Scientist: The target is a DUF4332 domain-containing protein from Cyanophyceae, possibly just one domain of it: MTNLQNIPKNSHPLSQLPGIPQEMADKFAASNLTHTHTLLQHCSTPQATETLAHQLQITPPQLKKWVVMANLAQLPSVGCEYCGLLLHAGIISPSQLAQTPFPRLHQQIIRLQVATTRRRDLAPSLQAVQKWVKEARSLVQQS

The starting nanobody, numbered sequentially along its chain, is: QVQLVESGGGLVQPGRSLRLSCAASGYTFSLAYLAWYRQAPGKQRELVASINLDGITIYADSVKGRFTISRDNGKNTVYLQMNSLKPEDTAVYYCNVGLFDYWGQGTQVTVSS

The predicted pose of the binder on its target:
């Protein structure tokens, strides 16, 4: 079924979130949760997140992982490409990202990349990370 | 805000062990990046060990094989098991959550004969 709602700029299909199993994407779709913005709307409070997790038959921490990724993906330069990297580097919200010194975040990303892939050259540049932090600050100021 | 309470430090002889604990509150602990840093007098604070939400650990070369970081999400607590302690490990040890620039009092570890 096709949703008739307008899709906001910077909303992405949930199926594009890094590491999401097809089975899980199908569960979201069956509940009419097809995009990052609709997931965020349904998970606006901790209680709502727990309720949805129980409805989807997954643990609340597992659902919150995807809610965090959805929230970070709304930043244009982060998107679905980098929301997972940010989560695994220790960033769980745009508000936290906005408060994080970008050189320190870049250093943590380098450490993580070396630990997992041994490829420093694949890590985002310092300038890319700076842009993510600036976008997060702008988002927080608008709210 | 995040609240961090480090404990478990003390004065010990070389070759002995200590276990540091850090209780954290005010943060979504199960998703958190957790780390131990240390700062010796006159030196910059340095990363000792870290663990992410998936359990990926990072250790400073100077402590590999001797120190182990772990987390207990049920107790909102991160640990540092320090074995085979050396005088060079003498420092104030700090825990850190989520890359925030919050530093508590820390816990003193002194290794001397």
């Amino acid at each position: 079924m096709t949703n008739l709602q307008n899709i906001p700029k910077n909303s992405h299909p949930l199926s594009q979130l890094p590491g999401i199993p097809q089975e899980m994407a199908d569960k979201f779709a069956a509940s009419n949760l097809t995009h990052t913005h609709t997931l965020l709307q349904h998970c606006s409070t901790p209680q709502a997140t727990e309720t949805l997790a129980h409805q989807l038959q997954i643990t609340p921490p597992q659902l919150k992982k995807w809610v965090v990724m959805a929230n970070l993906a709304q930043l244009p330069s982060v998107g679905c490409e980098y929301c997972g990297l940010l989560l695994h580097a220790g960033i769980i919200s745009p508000s936290q990202l906005a408060q994080t010194p970008f050189p320190r975040l870049h250093q943590q990303i380098i450490r993580l990349q070396v630990a997992t892939t041994r490829r420093r050259d694949l890590a985002p540049s310092l300038q890319a990370v700076q842009k993510w932090v600036k976008e997060a600050r702008s988002l927080v100021q608008q709210s | 805000q995040v609240q961090l309470v480090e404990s478990g430090g003390g004065l010990v002889q070389p070759g002995r062990s200590l276990r540091l604990s850090c209780a954290a509150s005010g943060y979504t602990f199960s998703l958190a990046y957790l780390a131990w840093y240390r700062q010796a007098p006159g030196k910059q604070r340095e990363l000792v060990a870290s663990i992410n939400l998936d359990g990926i650990t990072i250790y400073a070369d100077s402590v590999k094989g001797r120190f182990t970081i772990s987390r207990d999400n049920g107790k909102n607590t991160v640990y540092l098991q320090m074995n085979s302690l050396k005088p060079e490990d003498t420092a104030v040890y700090y825990c850190n959550v989520g890359l925030f620039d919050y530093w508590g009092q820390g816990t003193q570890v002194t290794v001397s004969s």

How does it sit?

Colleague: All structures and binding outcomes here are computed, not measured. The nanobody covers a mostly helical, lysine- and arginine-rich surface. CDR1 reaches target K64, Q96 and Q108, while CDR2 spans target K65, H88 and the stretch from R111 to T116. CDR3 lies along target Q96, R104 and Q108. Each round is compared with the template, the best design so far.

Scientist: What does Y33F+D54T do, in CDR1 and CDR2?

Colleague: Predicted affinity falls sharply. Binder Y33 hydrogen-bonds to target Q108, and binder D54 pairs with target K65 and H88. The replacements remove a hydroxyl and a charge, but no reliable pose emerges, and neither can be blamed alone.

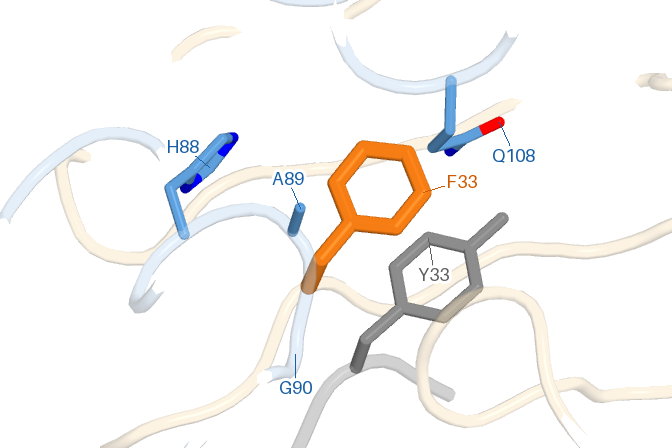
Y33F near target H88, G90 and Q108, with the old side chain gray, the new one orange and target residues blue. The close-ups each come from a single predicted structure, whose polar contacts are dashed; some don't hold up in repeat predictions, and the text doesn't count them.

Scientist: And S30D+L53F, in the same loops?

Colleague: The design is predicted to bind much better and becomes the template. Binder S30 only grazes target P61, whereas D30 forms a salt bridge with target K64. F53 keeps the leucine's contacts with target L87 and H88 and adds K65. Charge pairing and a broader nonpolar face may both help, although binder Y27 and D54 lose hydrogen bonds.

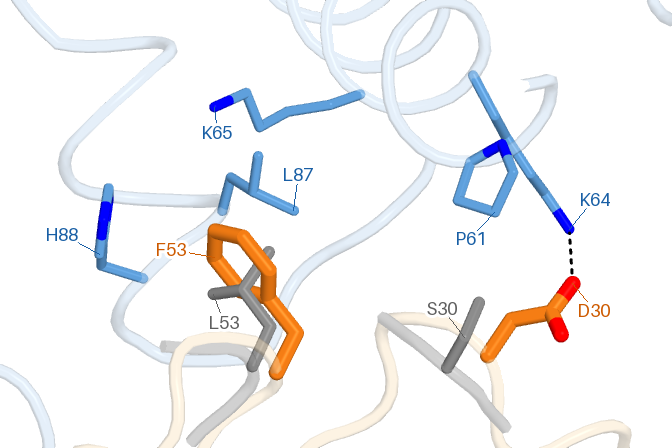
S30D and L53F with target P61, K64, K65, L87 and H88.

Scientist: What about I58E in CDR2?

Colleague: Predicted affinity drops steeply. Binder I58 rests against target R111 and L112. Glutamate gains a salt bridge to R111 but gives up L112, suggesting that nonpolar contact is worth more here than charge pairing.

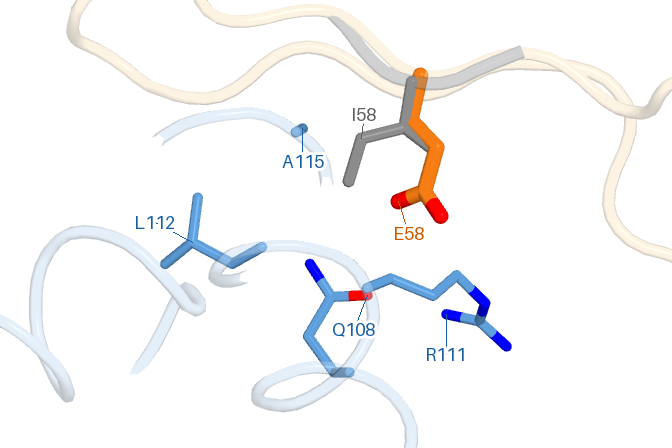
I58E beside target R111 and L112.

Scientist: How does D101A fare, in CDR3?

Colleague: It is predicted to bind better and is carried forward. Binder D101, originally paired with target R104, hardly reaches it in the template, and alanine makes no stable contact. Shedding an underused charge may help, but contacts elsewhere come and go, including loss of the bridge from binder D30 to target K64, so the cause is unclear.

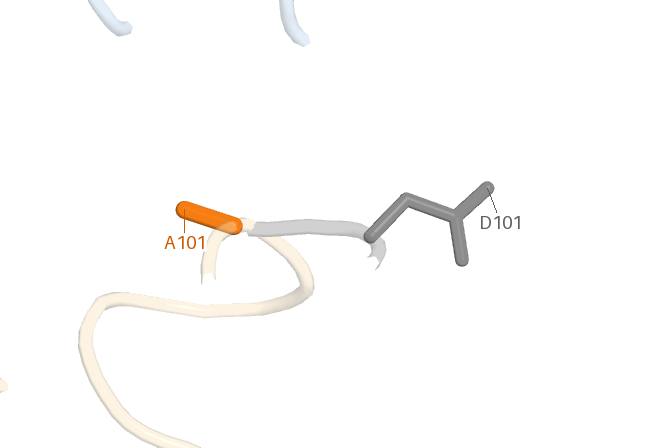
D101A, with the old binder overlaid on the new pose and no target residue close enough to draw.

Scientist: What happens with Y33L in CDR1?

Colleague: Predicted affinity rises, and the template takes the leucine. Like tyrosine, it touches target G90 and Q108. Meanwhile binder S50 gains a hydrogen bond to Q108, I58 regains target L112, and the D30 bridge returns. The smaller side chain may let its neighbors settle more closely.

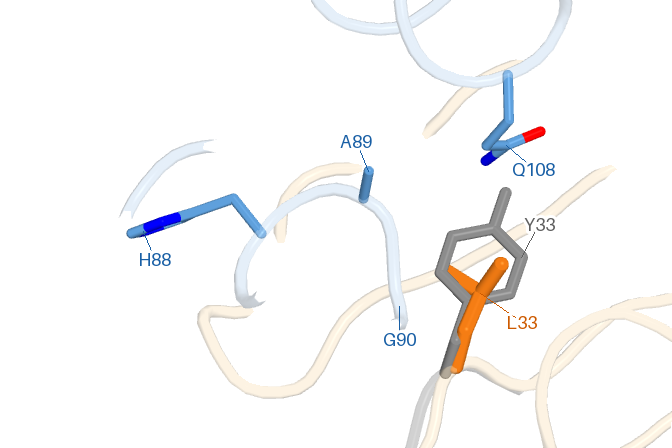
Y33L near target H88, G90 and Q108.

Scientist: And N52F in CDR2?

Colleague: That is predicted to bind far worse. Binder N52 hydrogen-bonds to the backbone of target H88. Phenylalanine contacts H88 and L112 but cannot supply that bond, and its bulk may disturb binder L47, S50 and I56, which each lose a contact.

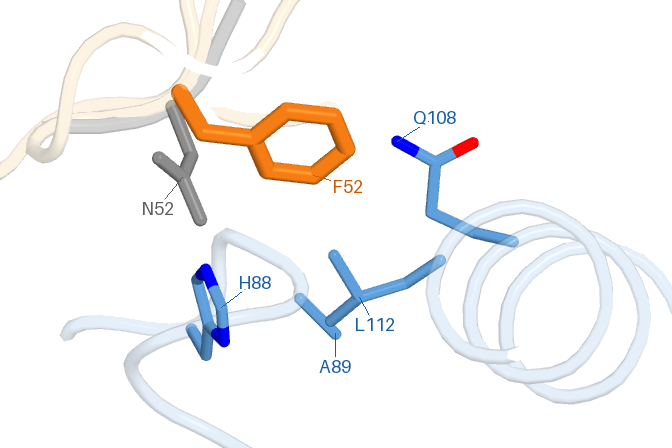
N52F beside target H88 and L112.

Scientist: What does F100N do in CDR3?

Colleague: Predicted affinity holds about level, so the template stays. Binder F100 leans on target R104, while asparagine hydrogen-bonds to it and touches target P101. One kind of contact seems to stand in for the other.

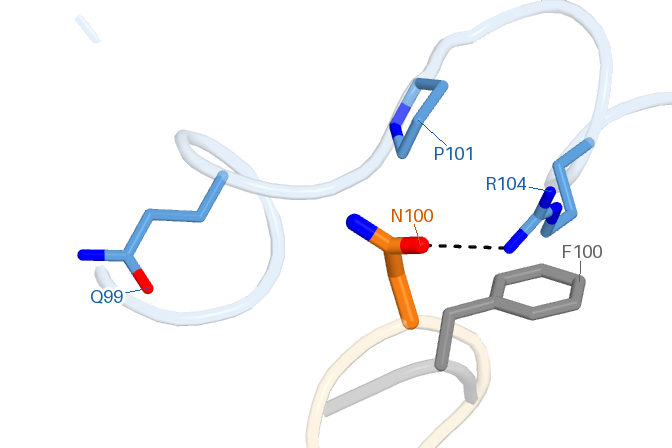
F100N with target Q99, P101 and R104.

Scientist: How about D30S+L31D in CDR1?

Colleague: Predicted affinity falls a long way. The salt bridge to target K64 moves from binder position 30 to 31, but leucine's contacts with target V68 and L87 vanish. Losing that hydrophobic contact is a plausible cause, though the replacements are not separated.

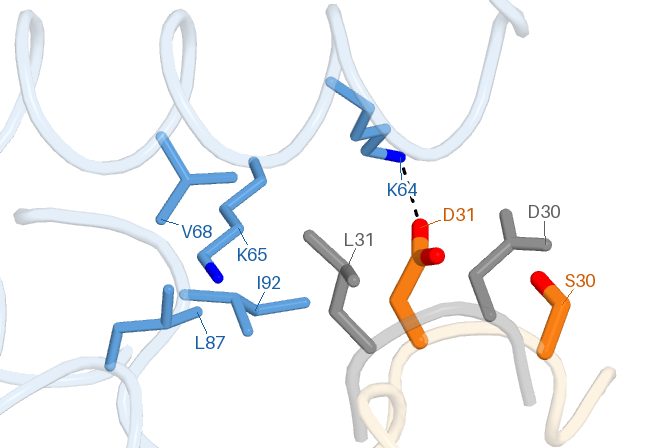
D30S+L31D with target K64, K65, V68 and L87.

Scientist: And L33N, also in CDR1?

Colleague: Predicted binding is essentially unchanged, and leucine stays. Asparagine only brushes target G90 and Q108, where leucine sits snugly. Binder L99 and F100 pick up contacts with target G90 and T100, respectively, perhaps compensating.

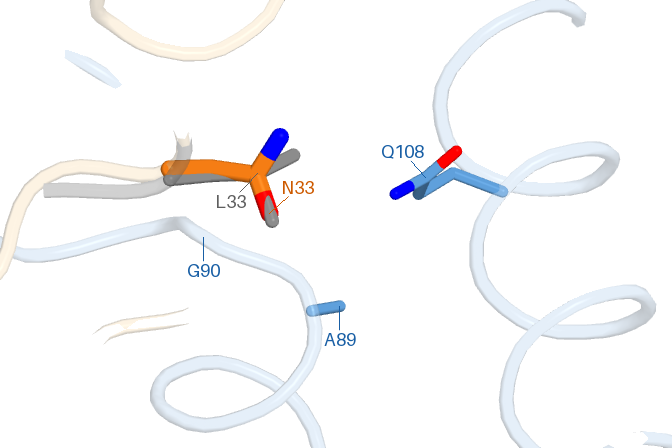
L33N near target A89, G90 and Q108.

Scientist: What comes of Y27K+S50I, in CDR1 and CDR2?

Colleague: The pair is predicted to bind worse. Binder Y27 is only marginally near target I92, and lysine finds no lasting partner. Isoleucine at 50 cannot keep serine's hydrogen bond to target Q108, and binder L31 and I58 lose hydrophobic contacts. Either replacement could be responsible.

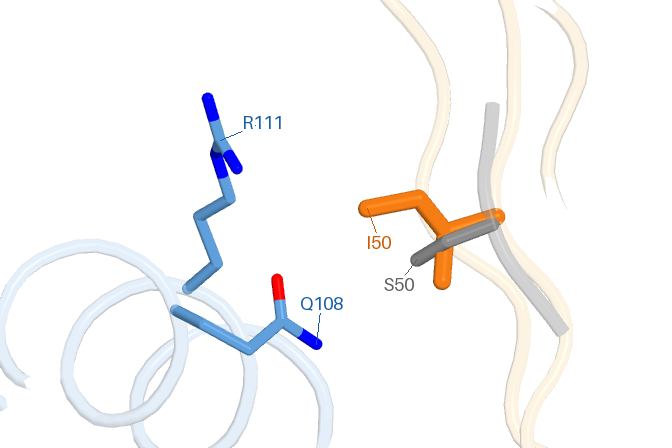
S50I beside target Q108 and R111.

Scientist: What if L33N is combined with T57S in CDR2?

Colleague: Predicted affinity hardly moves, and the template stands. Binder N33 behaves as before, while threonine and serine at 57 both just skim target A115. Since L33N alone is neutral too, the threonine's methyl group seems to matter little.

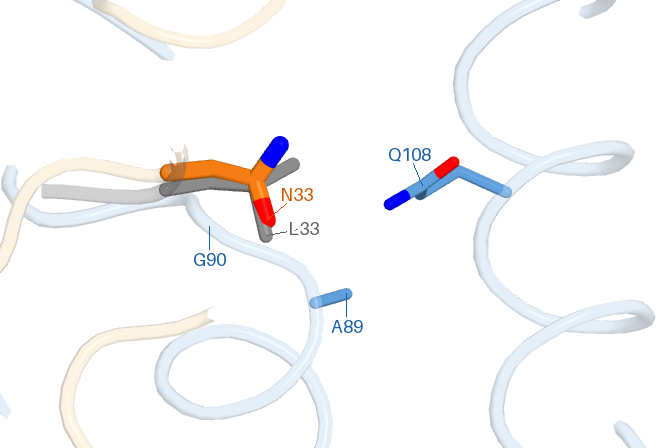
L33N with target A89, G90 and Q108.

Scientist: And L31E+D54H, across CDR1 and CDR2?

Colleague: This design is predicted to bind much worse. Binder E31 lies against target K64 and K65 without a salt bridge, abandoning leucine's hold on V68 and L87, and the D30 bridge disappears. Position 54 scarcely meets target H88 with either residue. That points toward position 31 without isolating it.

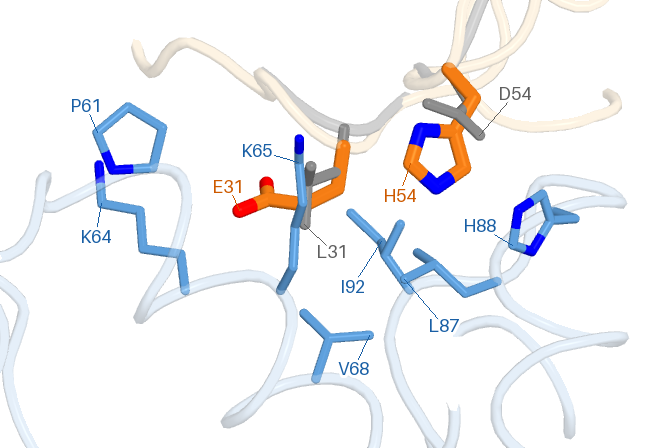
L31E+D54H with target K64, K65, V68, L87 and H88.

Scientist: How does I58Q do in CDR2?

Colleague: Predicted affinity falls. Glutamine keeps isoleucine's contact with target R111 but loses L112, and binder S50 lets go of target Q108. Even an uncharged polar group seems a poor substitute here.

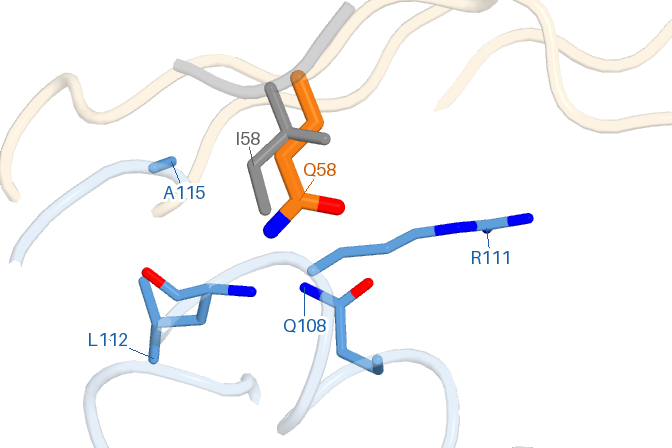
I58Q beside target R111 and L112.

Scientist: And I58K?

Colleague: It is predicted to bind far worse. Lysine misses target L112 and only grazes R111, whose positive charge may repel it. Binder L31, L33 and L47 also lose contacts. Acidic, neutral and basic replacements all forfeit L112, which suggests a need for a hydrophobic side chain.

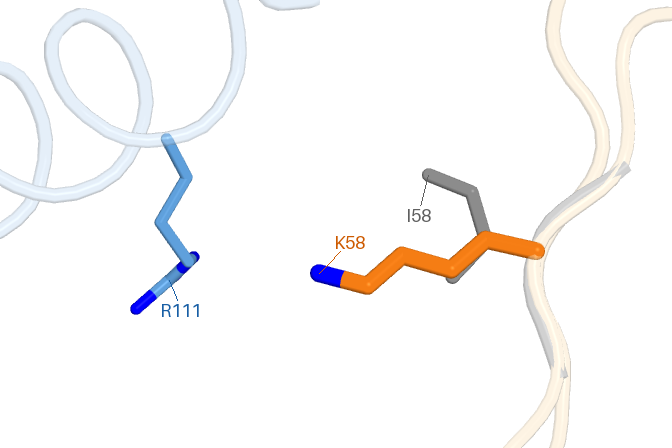
I58K near target R111, with the old binder overlaid on the new pose.

Scientist: What about G98N in CDR3?

Colleague: Predicted affinity stays about the same, so glycine remains. Both residues hydrogen-bond to target Q96 through their backbone, which may explain the tolerance. Asparagine adds contact with target I92 and Q96 without evident benefit.

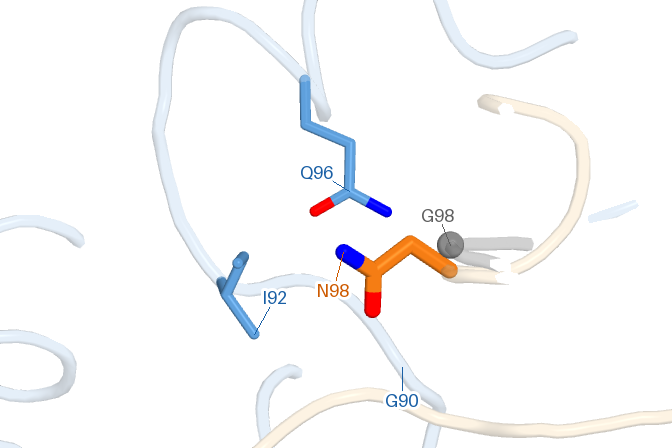
G98N with target G90, I92 and Q96.

Scientist: Which design comes out best?

Colleague: The one carrying S30D+Y33L+L53F+D101A, predicted to bind far better than the start, with a confidently modelled interface: QVQLVESGGGLVQPGRSLRLSCAASGYTFDLALLAWYRQAPGKQRELVASINFDGITIYADSVKGRFTISRDNGKNTVYLQMNSLKPEDTAVYYCNVGLFAYWGQGTQVTVSS

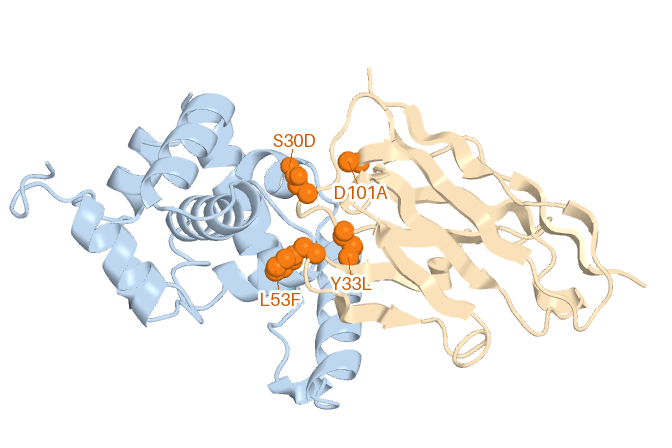
The final complex, with the target pale blue, the binder pale orange and side chains that differ from the start as orange spheres.

Scientist: So what does this target want from a binder?

Colleague: The predictions favor hydrophobic contact supported by a few well-placed polar groups. Binder L31 covers target V68 and L87, F53 lies over K65, L87 and H88, and I56 and I58 share L112. Around them, binder D30 pairs with target K64, S50 bonds to Q108, and N52 bonds to the H88 backbone. In CDR3, binder G98 bonds to target Q96, and L99 rests on I91, T100 and Q108.

At binder position 33, leucine is favored over tyrosine, with asparagine about equal to leucine. Positions 98 and 100 also accept asparagine, and alanine is preferred to aspartate at 101. The predictions argue against a bulky aromatic at 52, polar or charged residues at 58 and, less directly, acids at 31. Although this surface is rich in positive charge, a salt bridge does not appear to repay the loss of hydrophobic contact.